# An antibody Fv against an Ogr/Delta-type zinc finger protein

An arginine flanked in sequence by acidic residues marked the binding site on the target, a zinc finger Ogr/Delta-type domain-containing protein from Burkholderiaceae. All structures and outcomes here were in silico predictions from a model of the interface, not measurements.

Target sequence: MKEKQESCPLCGSQAAARTRQGSYGQWVLYACDNPQCGPVEISTKARRSLREPARQAELRALARSSREHGKVPRVGFDGPRGELYVEFD

Starting Fv: VH: EVQLVQSGAEVKKPGESLKISCKGSGYIFTYFRIGWVRQMPGKGLEWMGIIFPIFSDTRYSPSFQGQVTISADKSITTAYLQWSSLKASDTAMYYCARVKHYRGSPAFDLWGQGTLVTVSS VL: DIVMTQTPLSSPVTLGQPASISCRSSQSLVDNDGSTYLSWLQQRPGQPPRLLIYEASKRFSGVPDRFSGSGAGTDFTLKISRVEAEDVGVYYCMQTLYYPDTFGGGTKVEIK

Co-folded model of the target and the binder:
């Protein structure tokens, strides 16, 4: 994985970012430690759909809640259905 | 226990409104979608639509677009199906089902017990 | 909309004998990732549906190994290797690749 500092797409704070390749392109793990947010993995395709402040706010809350449960949500984009999805390990 | 519990059976007259519920428990509600499925007496299954409660994103089957409203309240982990004006042809069993997402996951892996709606004069 | 066609409509079977149910989709259910978006549901009399098979061939948790699914593209099969009394009910195939999700018409399995 390549690692660099990037703005977290959910909160704008600088976060360590690690890139991996998946079946549908790149995924980036943002190791966000902002108390109002949390670690999140986002596909490059999903990131384009996360520019809306309301969606960012819902996912910030989800990332924070997921961190409290020791989980990292993964946000992807389902091309055939034209929609975001969320999963975790 | 992980479950979807639906509201009880309804007996209604044509023209009346109705809102039935599907409460999820034992899992993180906002990670999943809730789909609604109709089964008319003696007939097969019909997909009505789906909601992703975290964003309130809804999709309807063309057959049900404009006929019903699907909604959710995240704070009480509940999804709803509602009619503003029932018809006799709405008499059916209505199921809710949980959908994590469609890619590489089991979809419709948890079902409610069903809500029987009877509309007759 | 993707049309799902099931055959047969009714499958009377002798207890302990195999049953085979076919499902055909009007277009391919395989996505670019190689996954197949075909599921099989079972609905016992008076009960809600339950998931048996997803991704054409993967048994869901708690489903007995006498149930198996196969197929790719547009042609799919559910097999019950030895039918038991509890297997009576209606079986549906379902595609989940594109909205609206669509079901096959159902196949009633019954003991003759």
């Amino acid at each position: 994985m390549k690692e660099k500092q990037e703005s977290c797409p959910l909160c704008g704070s600088q976060a360590a970012a690690r890139t991996r390749q998946g079946s549908y392109g790149q995924w980036v793990l943002y190791a966000c430690d902002n108390p109002q947010c949390g670690p999140v993995e986002i596909s490059t395709k999903a990131r384009r759909s996360l520019r809306e402040p309301a969606r960012q706010a819902e996912l910030r809350a989800l990332a924070r809640s997921s961190r409290e449960h020791g989980k990292v949500p993964r946000v992807g984009f389902d091309g055939p259905r034209g929609e975001l999805y969320v999963e975790f390990d | 226990e992980v479950q979807l519990v639906q509201s009880g059976a309804e007996v209604k007259k044509p023209g009346e409104s109705l809102k039935i519920s599907c409460k999820g428990s034992g899992y993180i509600f906002t990670y999943f979608r809730i789909g609604w499925v109709r089964q008319m007496p003696g007939k097969g299954l019909e997909w009505m639509g789906i909601i992703f409660p975290i964003f309130s994103d809804t999709r309807y089957s063309p057959s049900f677009q404009g006929q019903v409203t699907i909604s959710a309240d995240k704070s009480i982990t509940t999804a709803y199906l509602q009619w503003s004006s029932l018809k006799a042809s709405d008499t059916a069993m209505y199921y809710c089902a949980r959908v994590k997402h469609y890619r590489g996951s089991p979809a419709f892996d948890l079902w409610g017990q069903g809500t029987l709606v009877t509309v007759s004069s | 909309d993707i049309v799902m066609t099931q055959t047969p409509l009714s499958s009377p079977v002798t207890l302990g004998q195999p049953a085979s149910i076919s499902c055909r989709s009007s277009q391919s259910l395989v996505d670019n990732d190689g996954s197949t978006y075909l599921s099989w549901l079972q609905q016992r009399p008076g009960q809600p549906p339950r998931l048996l098979i997803y991704e054409a061939s993967k048994r869901f948790s708690g489903v007995p190994d006498r149930f198996s699914g196969s197929g790719a593209g547009t042609d799919f099969t559910l097999k019950i290797s030895r039918v038991e009394a509890e297997d009576v009910g209606v079986y549906y195939c379902m595609q989940t690749l594109y909205y609206p999700d669509t079901f096959g018409g159902g196949t009633k399995v019954e003991i003759k």

The prefixes H: and L: denote the binder's heavy and light chains, and target residues have none. Numbering is sequential along each chain.

That arginine, Arg81, initially formed a salt bridge with L:Asp101, while its neighbours Asp78 and Glu83 paired with heavy-chain arginines. CDR-H1 and CDR-H2 met the helix bearing Arg55, Glu58, Leu59 and Leu62, and CDR-L1 met Tyr24. Each variant was built on and compared with the current lead, initially the starting Fv.

## The Tyr24 loop and the Glu83 strand

L:D33E/L:T96D was predicted to be beneficial and became the current lead. In CDR-L1, the longer L:Glu33 still lay against Tyr24 but lost the backbone hydrogen bond to it. In CDR-L3, L:Asp96 kept its backbone bond to Arg81, while H:Arg59 lost one to the Gly82 backbone. These contacts did not explain the gain.

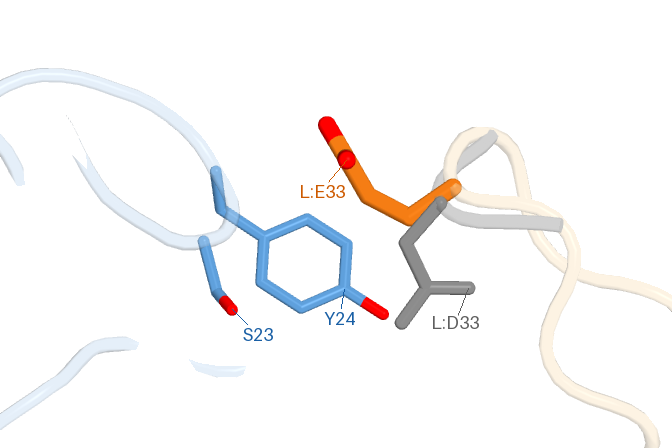
L:D33E beside Ser23 and Tyr24, with the old side chain gray, the new one orange and target residues blue. Each close-up shows one of several predicted models, with close polar atoms joined by dashes; the text counts only contacts that most of the models share.

The H:R33Y/L:L97K variant was predicted to bind far more weakly. H:Tyr33 preserved the hydrogen bond to the Leu84 backbone but gave up arginine's packing and salt bridge with Glu83. L:Lys97 rested on Pro80 as leucine had. The missing charge pair was a plausible cause, although neither change was tested alone.

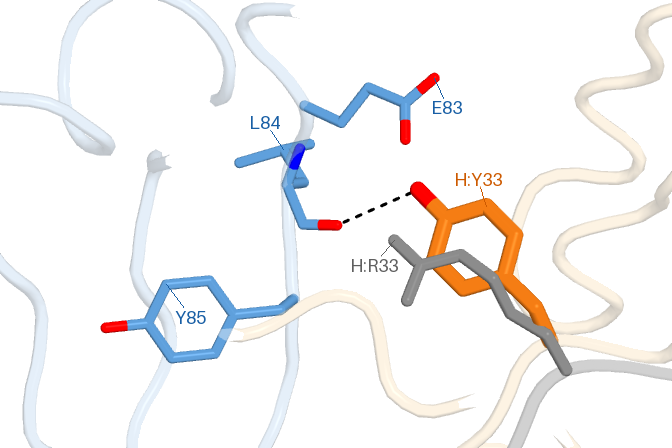
H:R33Y with Glu83, Leu84 and Tyr85.

## The helix face and Pro80

H:D57E/L:Y98Q was predicted to be neutral and was not kept. H:Glu57 maintained the salt bridge to Arg55 but approached the like-charged Glu52, and L:Gln98 left Pro80 and only grazed Arg81. New CDR-H1 packing along Val86 to Phe88 may have offset the losses, which included the H:Arg33 salt bridge.

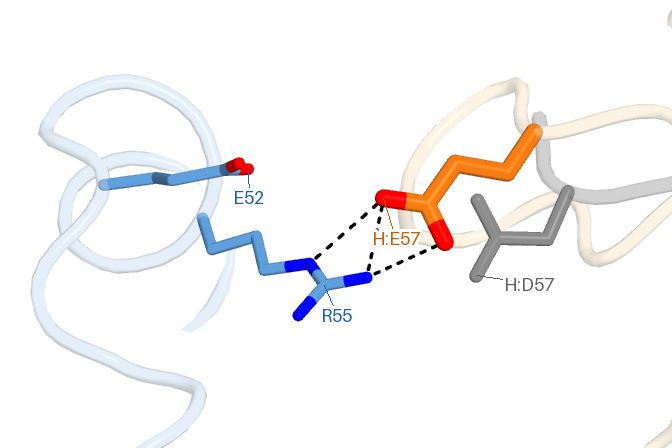
H:D57E with Glu52 and Arg55.

Much weaker binding was predicted for H:Y31H/H:F55V/L:D31K/L:Y98L. H:His31 retained Phe88 but lost Leu62 and Ser66. The smaller H:Val55 kept Leu59 and made a backbone hydrogen bond to Glu58, yet no longer reached Arg55 or Leu84. L:Lys31 left Tyr24 for Pro80 and a salt bridge with Asp78, while L:Leu98 stayed on Pro80. Reduced aromatic cover of the helix may have contributed.

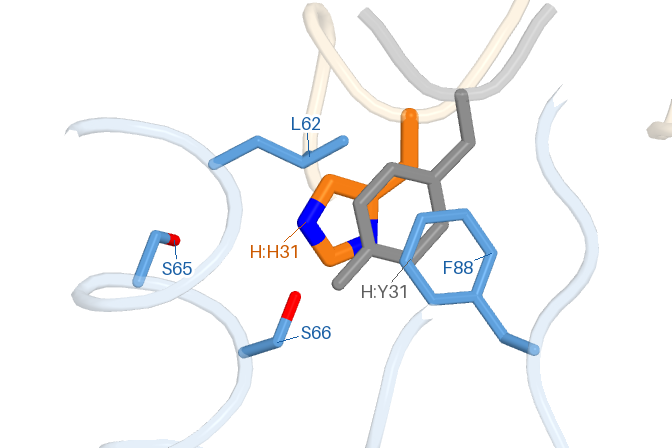
H:Y31H with Leu62, Ser65, Ser66 and Phe88.

## Asp78 and CDR-L1

The single change L:Y37R was predicted to tighten binding and was carried forward. Tyrosine had only brushed Tyr24, whereas arginine formed a salt bridge with Asp78. That pairing apparently outweighed the cost of placing a positive charge near Arg81. The H:Arg103 backbone also gained a hydrogen bond to Glu87.

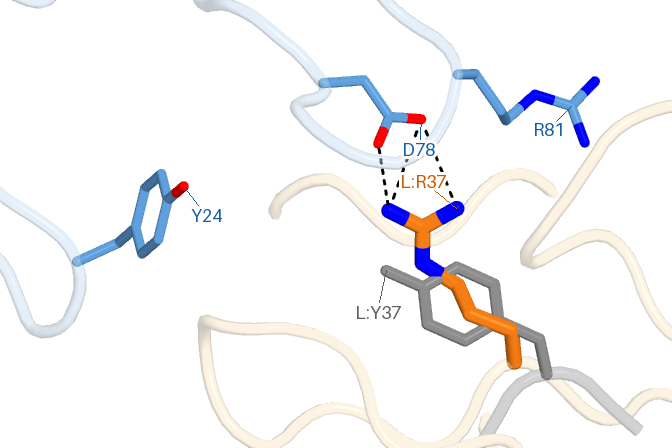
L:Y37R with Tyr24, Asp78 and Arg81.

## Ser66 and Arg55 on the helix

H:Y31M was predicted to be deleterious. Methionine kept Leu62 and Phe88 and added contacts with Val86 and Glu87, but lost the hydrogen bond to Ser66. A flexible, nonpolar chain seemed an incomplete substitute for a ring that offered both a broad surface and a hydroxyl.

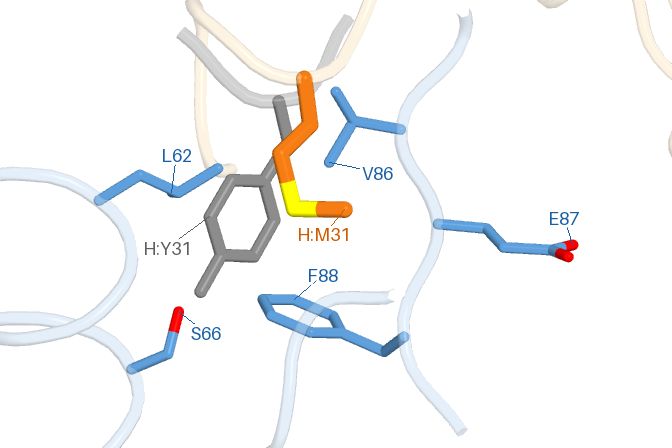
H:Y31M with Leu62, Ser66, Val86, Glu87 and Phe88.

With H:D57N, the Fv was predicted to bind far more weakly. Aspartate had paired with Arg55, whereas asparagine made no lasting target contact. The two are similar in size, and glutamate had been tolerated earlier, so negative charge appeared to be what this CDR-H2 position required.

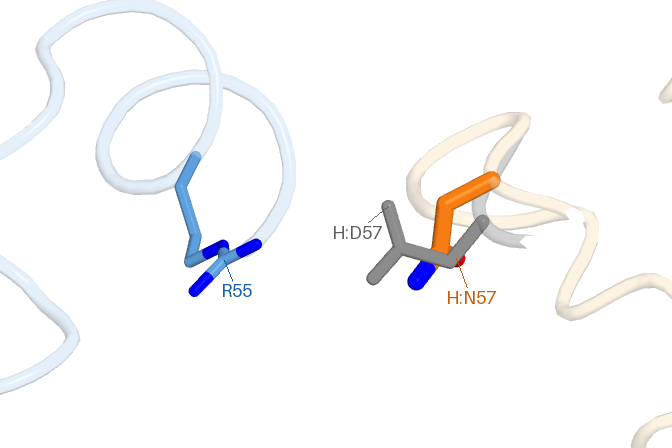
H:D57N beside Arg55.

## The Arg81 region and the helix leucines

The reversion L:D96T was predicted to be neutral, so the current lead kept its aspartate. Both residues bonded to Arg81 through the backbone, which probably explained why the choice of side chain mattered little.

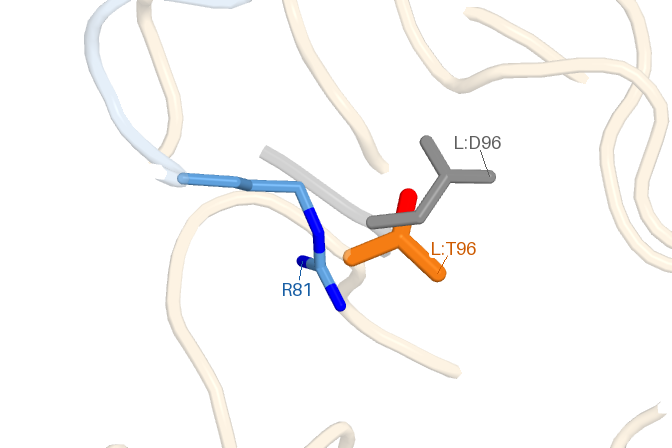
L:D96T beside Arg81.

H:F32Y/H:H101Y/L:N32S/L:D96T was predicted to be strongly deleterious. H:Tyr32 remained against Phe88, L:Thr96 kept its backbone bond, and L:Ser32, like asparagine, had no consistent partner. In CDR-H3, H:Tyr101 lay against Arg81, whereas histidine had met Tyr85, and L:Tyr99 lost its hydrogen bond to Arg81. Disturbance around that arginine may have mattered, but no individual change could be blamed.

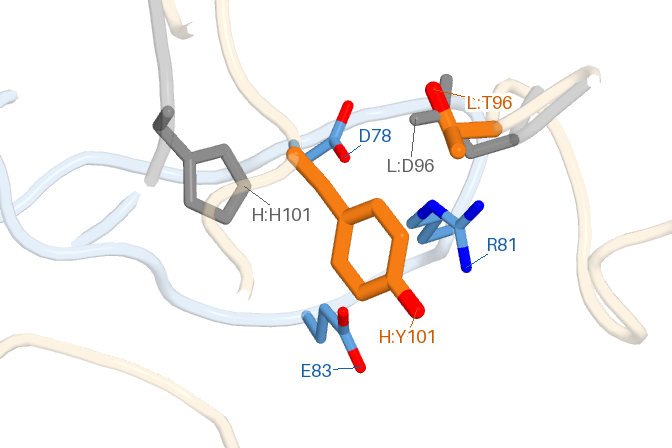
H:H101Y and L:D96T with Asp78, Arg81 and Glu83, the old binder superimposed on the new pose.

Weaker binding was predicted for H:I54T. Isoleucine in CDR-H2 had fitted against Glu58 and Leu62, which threonine scarcely reached. The smaller, more polar residue presumably covered the helix less well.

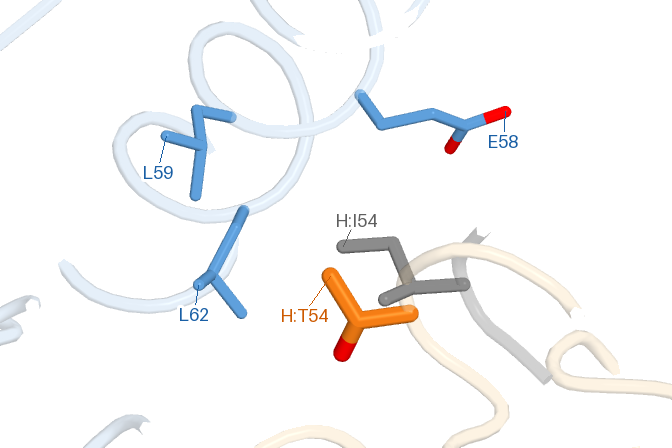
H:I54T with Glu58, Leu59 and Leu62.

H:T30L/H:H101Y/L:R37Y/L:D96T was predicted to bind more tightly and became the current lead, restoring the starting residues at both light-chain positions. H:Leu30 settled against Leu62, which threonine had only skimmed. H:Tyr101 contacted Tyr85 and Asp78, hydrogen bonding to the latter. L:Tyr37 exchanged the Asp78 salt bridge and the proximity to Arg81 for a hydrogen bond to Tyr24, and L:Thr96 kept its backbone bond. Elsewhere, H:Arg59 gained a salt bridge with Glu83.

Because H:H101Y had also appeared in a strongly deleterious variant, with different contacts, its value may have depended on its neighbours. The gain could be assigned only to the whole set.

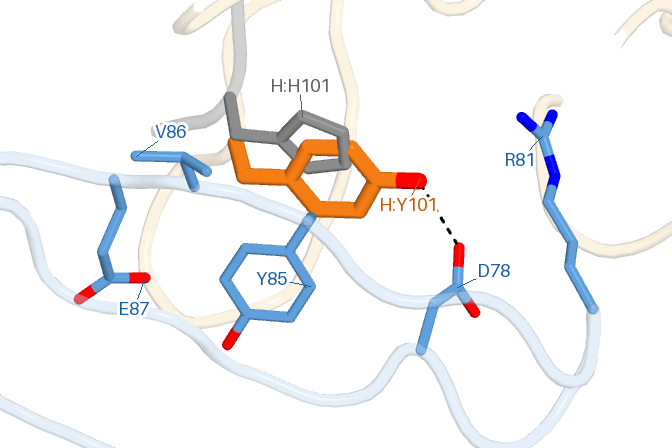
H:H101Y with Asp78, Arg81, Tyr85, Val86 and Glu87.

## Aromatic contacts on the strand and helix

For H:F32M/L:Y99E, the prediction was much weaker binding. H:Met32 lost phenylalanine's contact with Phe88, and the adjacent H:Tyr31 lost Ser66 and Pro73. L:Tyr99 had packed against and hydrogen bonded to both Arg81 and Glu83. Glutamate formed a salt bridge with the former but brought a like charge close to the latter, so either change could have been costly.

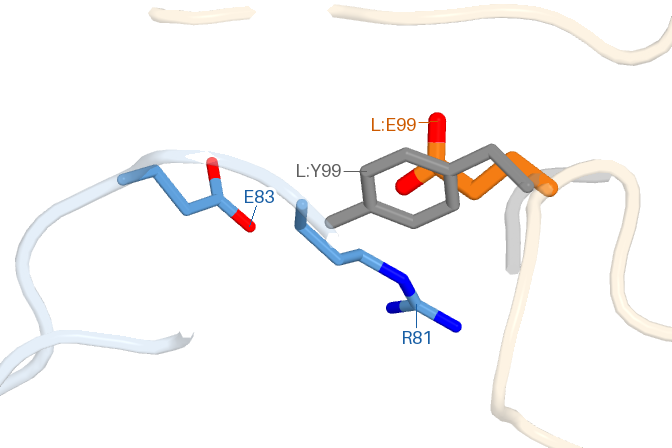
L:Y99E with Arg81 and Glu83.

H:F55D/L:Y99W was predicted to be strongly deleterious. The complex could not be modelled reliably, leaving the new contacts unknown. H:Phe55 had occupied a patch formed by Arg55, Glu58, Leu59 and Leu84, where a short carboxylate would probably fit poorly. Tryptophan also lacks the hydroxyl that L:Tyr99 had offered near Arg81 and Glu83.

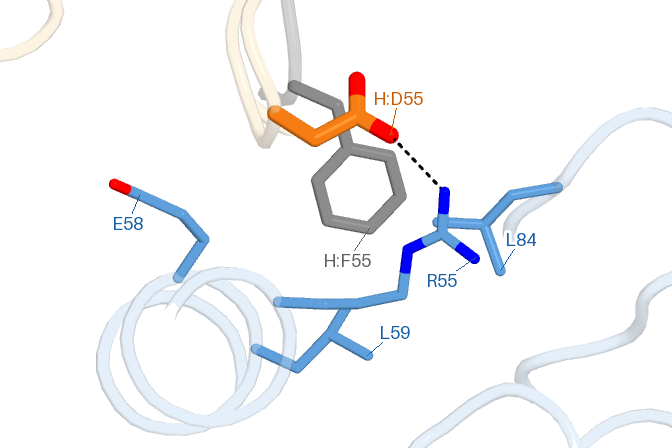
H:F55D with Arg55, Glu58, Leu59 and Leu84.

The H:Y101F/H:G104P/L:S35D/L:Y99W variant was predicted to bind far more weakly, again without a dependable structure. It replaced residues that had hydrogen bonded to Asp78 (H:Tyr101), Tyr24 (L:Ser35), and Arg81 and Glu83 (L:Tyr99). Proline might also have constrained CDR-H3 where glycine had lightly touched the target. These possibilities could not be separated.

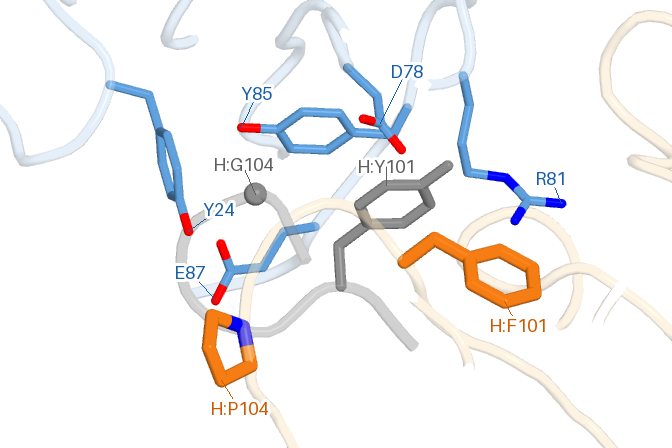
H:Y101F and H:G104P with Tyr24, Asp78, Arg81, Tyr85 and Glu87.

A strongly deleterious effect was predicted for H:Y31H/H:I54L/H:R103E/L:D101E. H:His31 kept Leu62 and Phe88 but lost Ser66, Pro73 and Val86. H:Leu54 retained Glu58 while losing Leu59 and Leu62. H:Glu103 leaned on Tyr24, which arginine had only grazed, and L:Glu101 preserved the Arg81 salt bridge. Poorer helix coverage was a likely contributor, in line with the single changes at H:Tyr31 and H:Ile54.

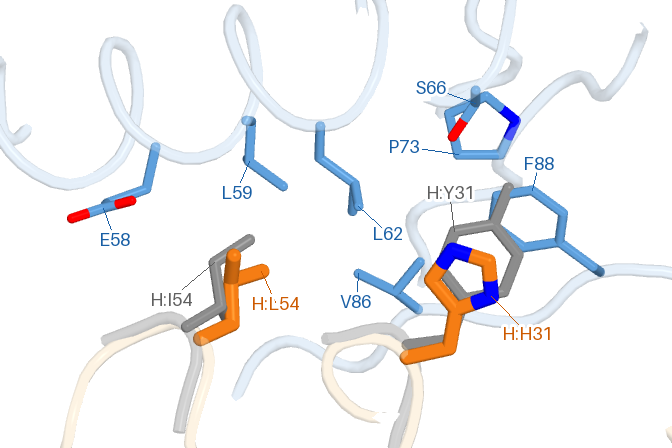
H:Y31H and H:I54L with Glu58, Leu59, Leu62, Ser66, Pro73, Val86 and Phe88.

## CDR-H3 and CDR-L3

H:Y102F/H:S105V was predicted to be beneficial, and both changes were kept. Neither original residue had contacted the target consistently, and H:Phe102 and H:Val105 made only glancing contact with Glu87 and Tyr24, respectively. The H:Arg103 backbone, however, gained hydrogen bonds to Ser23 and Glu87. This suggested an indirect effect on the loop's position, despite losses elsewhere that included a salt bridge between L:Glu33 and Lys45.

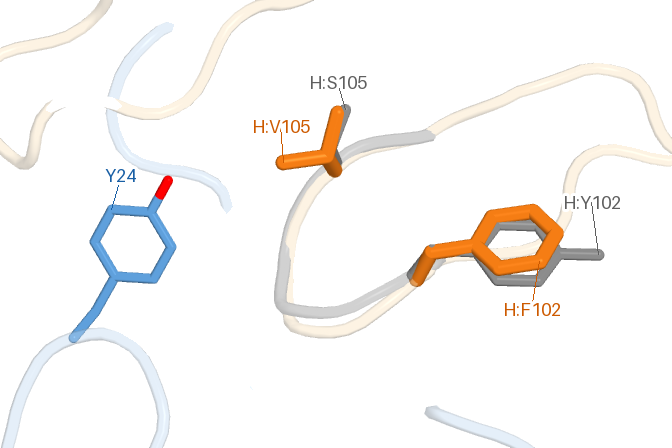
H:Y102F and H:S105V with Tyr24.

On its own, L:Y99E was predicted to weaken binding. Glutamate again paired with Arg81 but sat near Glu83, replacing tyrosine's hydrogen bonds to both. An uncharged, polar ring seemed better suited to spanning these opposite charges.

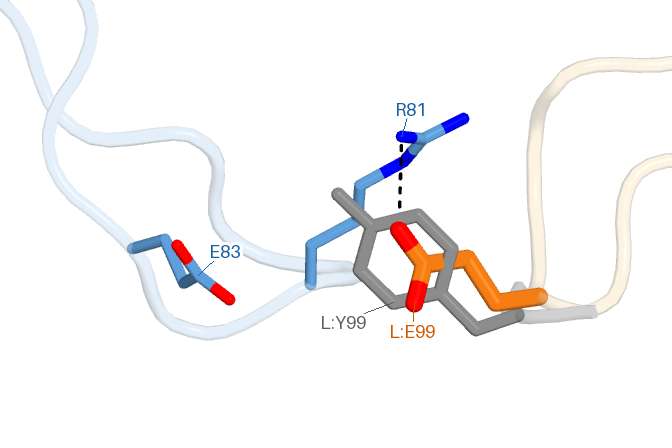
L:Y99E beside Arg81 and Glu83.

## The whole interface

The best design was the H:Y102F/H:S105V variant, which differed from the start by H:T30L/H:H101Y/H:Y102F/H:S105V/L:D33E. It was predicted to bind far more tightly than the starting Fv, with a confidently modelled interface.

Final Fv: VH: EVQLVQSGAEVKKPGESLKISCKGSGYIFLYFRIGWVRQMPGKGLEWMGIIFPIFSDTRYSPSFQGQVTISADKSITTAYLQWSSLKASDTAMYYCARVKYFRGVPAFDLWGQGTLVTVSS VL: DIVMTQTPLSSPVTLGQPASISCRSSQSLVDNEGSTYLSWLQQRPGQPPRLLIYEASKRFSGVPDRFSGSGAGTDFTLKISRVEAEDVGVYYCMQTLYYPDTFGGGTKVEIK

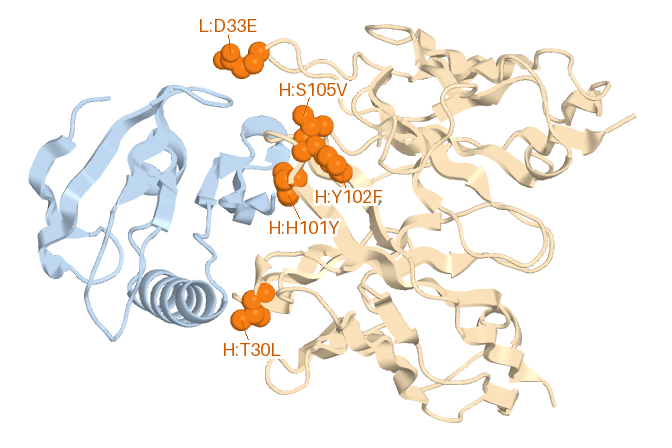
The final complex, with the target pale blue, the binder pale orange and side chains that differ from the start as orange spheres.

The predictions favored substantial hydrophobic side chains over the helix and nearby strand: H:Ile54 and H:Phe55 against the leucines, H:Phe32 against Phe88, and H:Tyr31 combining packing with a bond to Ser66. They also favored complementary charges, most clearly an acid at H:Asp57 facing Arg55, with H:Arg33 facing Glu83 and L:Asp101 facing Arg81. Tyrosines suited the mixed polar surface, with L:Tyr99 spanning Arg81 and Glu83 and, in a compatible setting, H:Tyr101 spanning Asp78 and Tyr85. Polar CDR-L1 residues held Tyr24, and the nonpolar pair H:Phe102 and H:Val105 was favored at the margin.

The clearest changes to avoid were neutralizing H:Asp57, making H:Ile54 smaller and polar, removing the ring and hydroxyl of H:Tyr31, and replacing L:Tyr99 with an acid beside Glu83.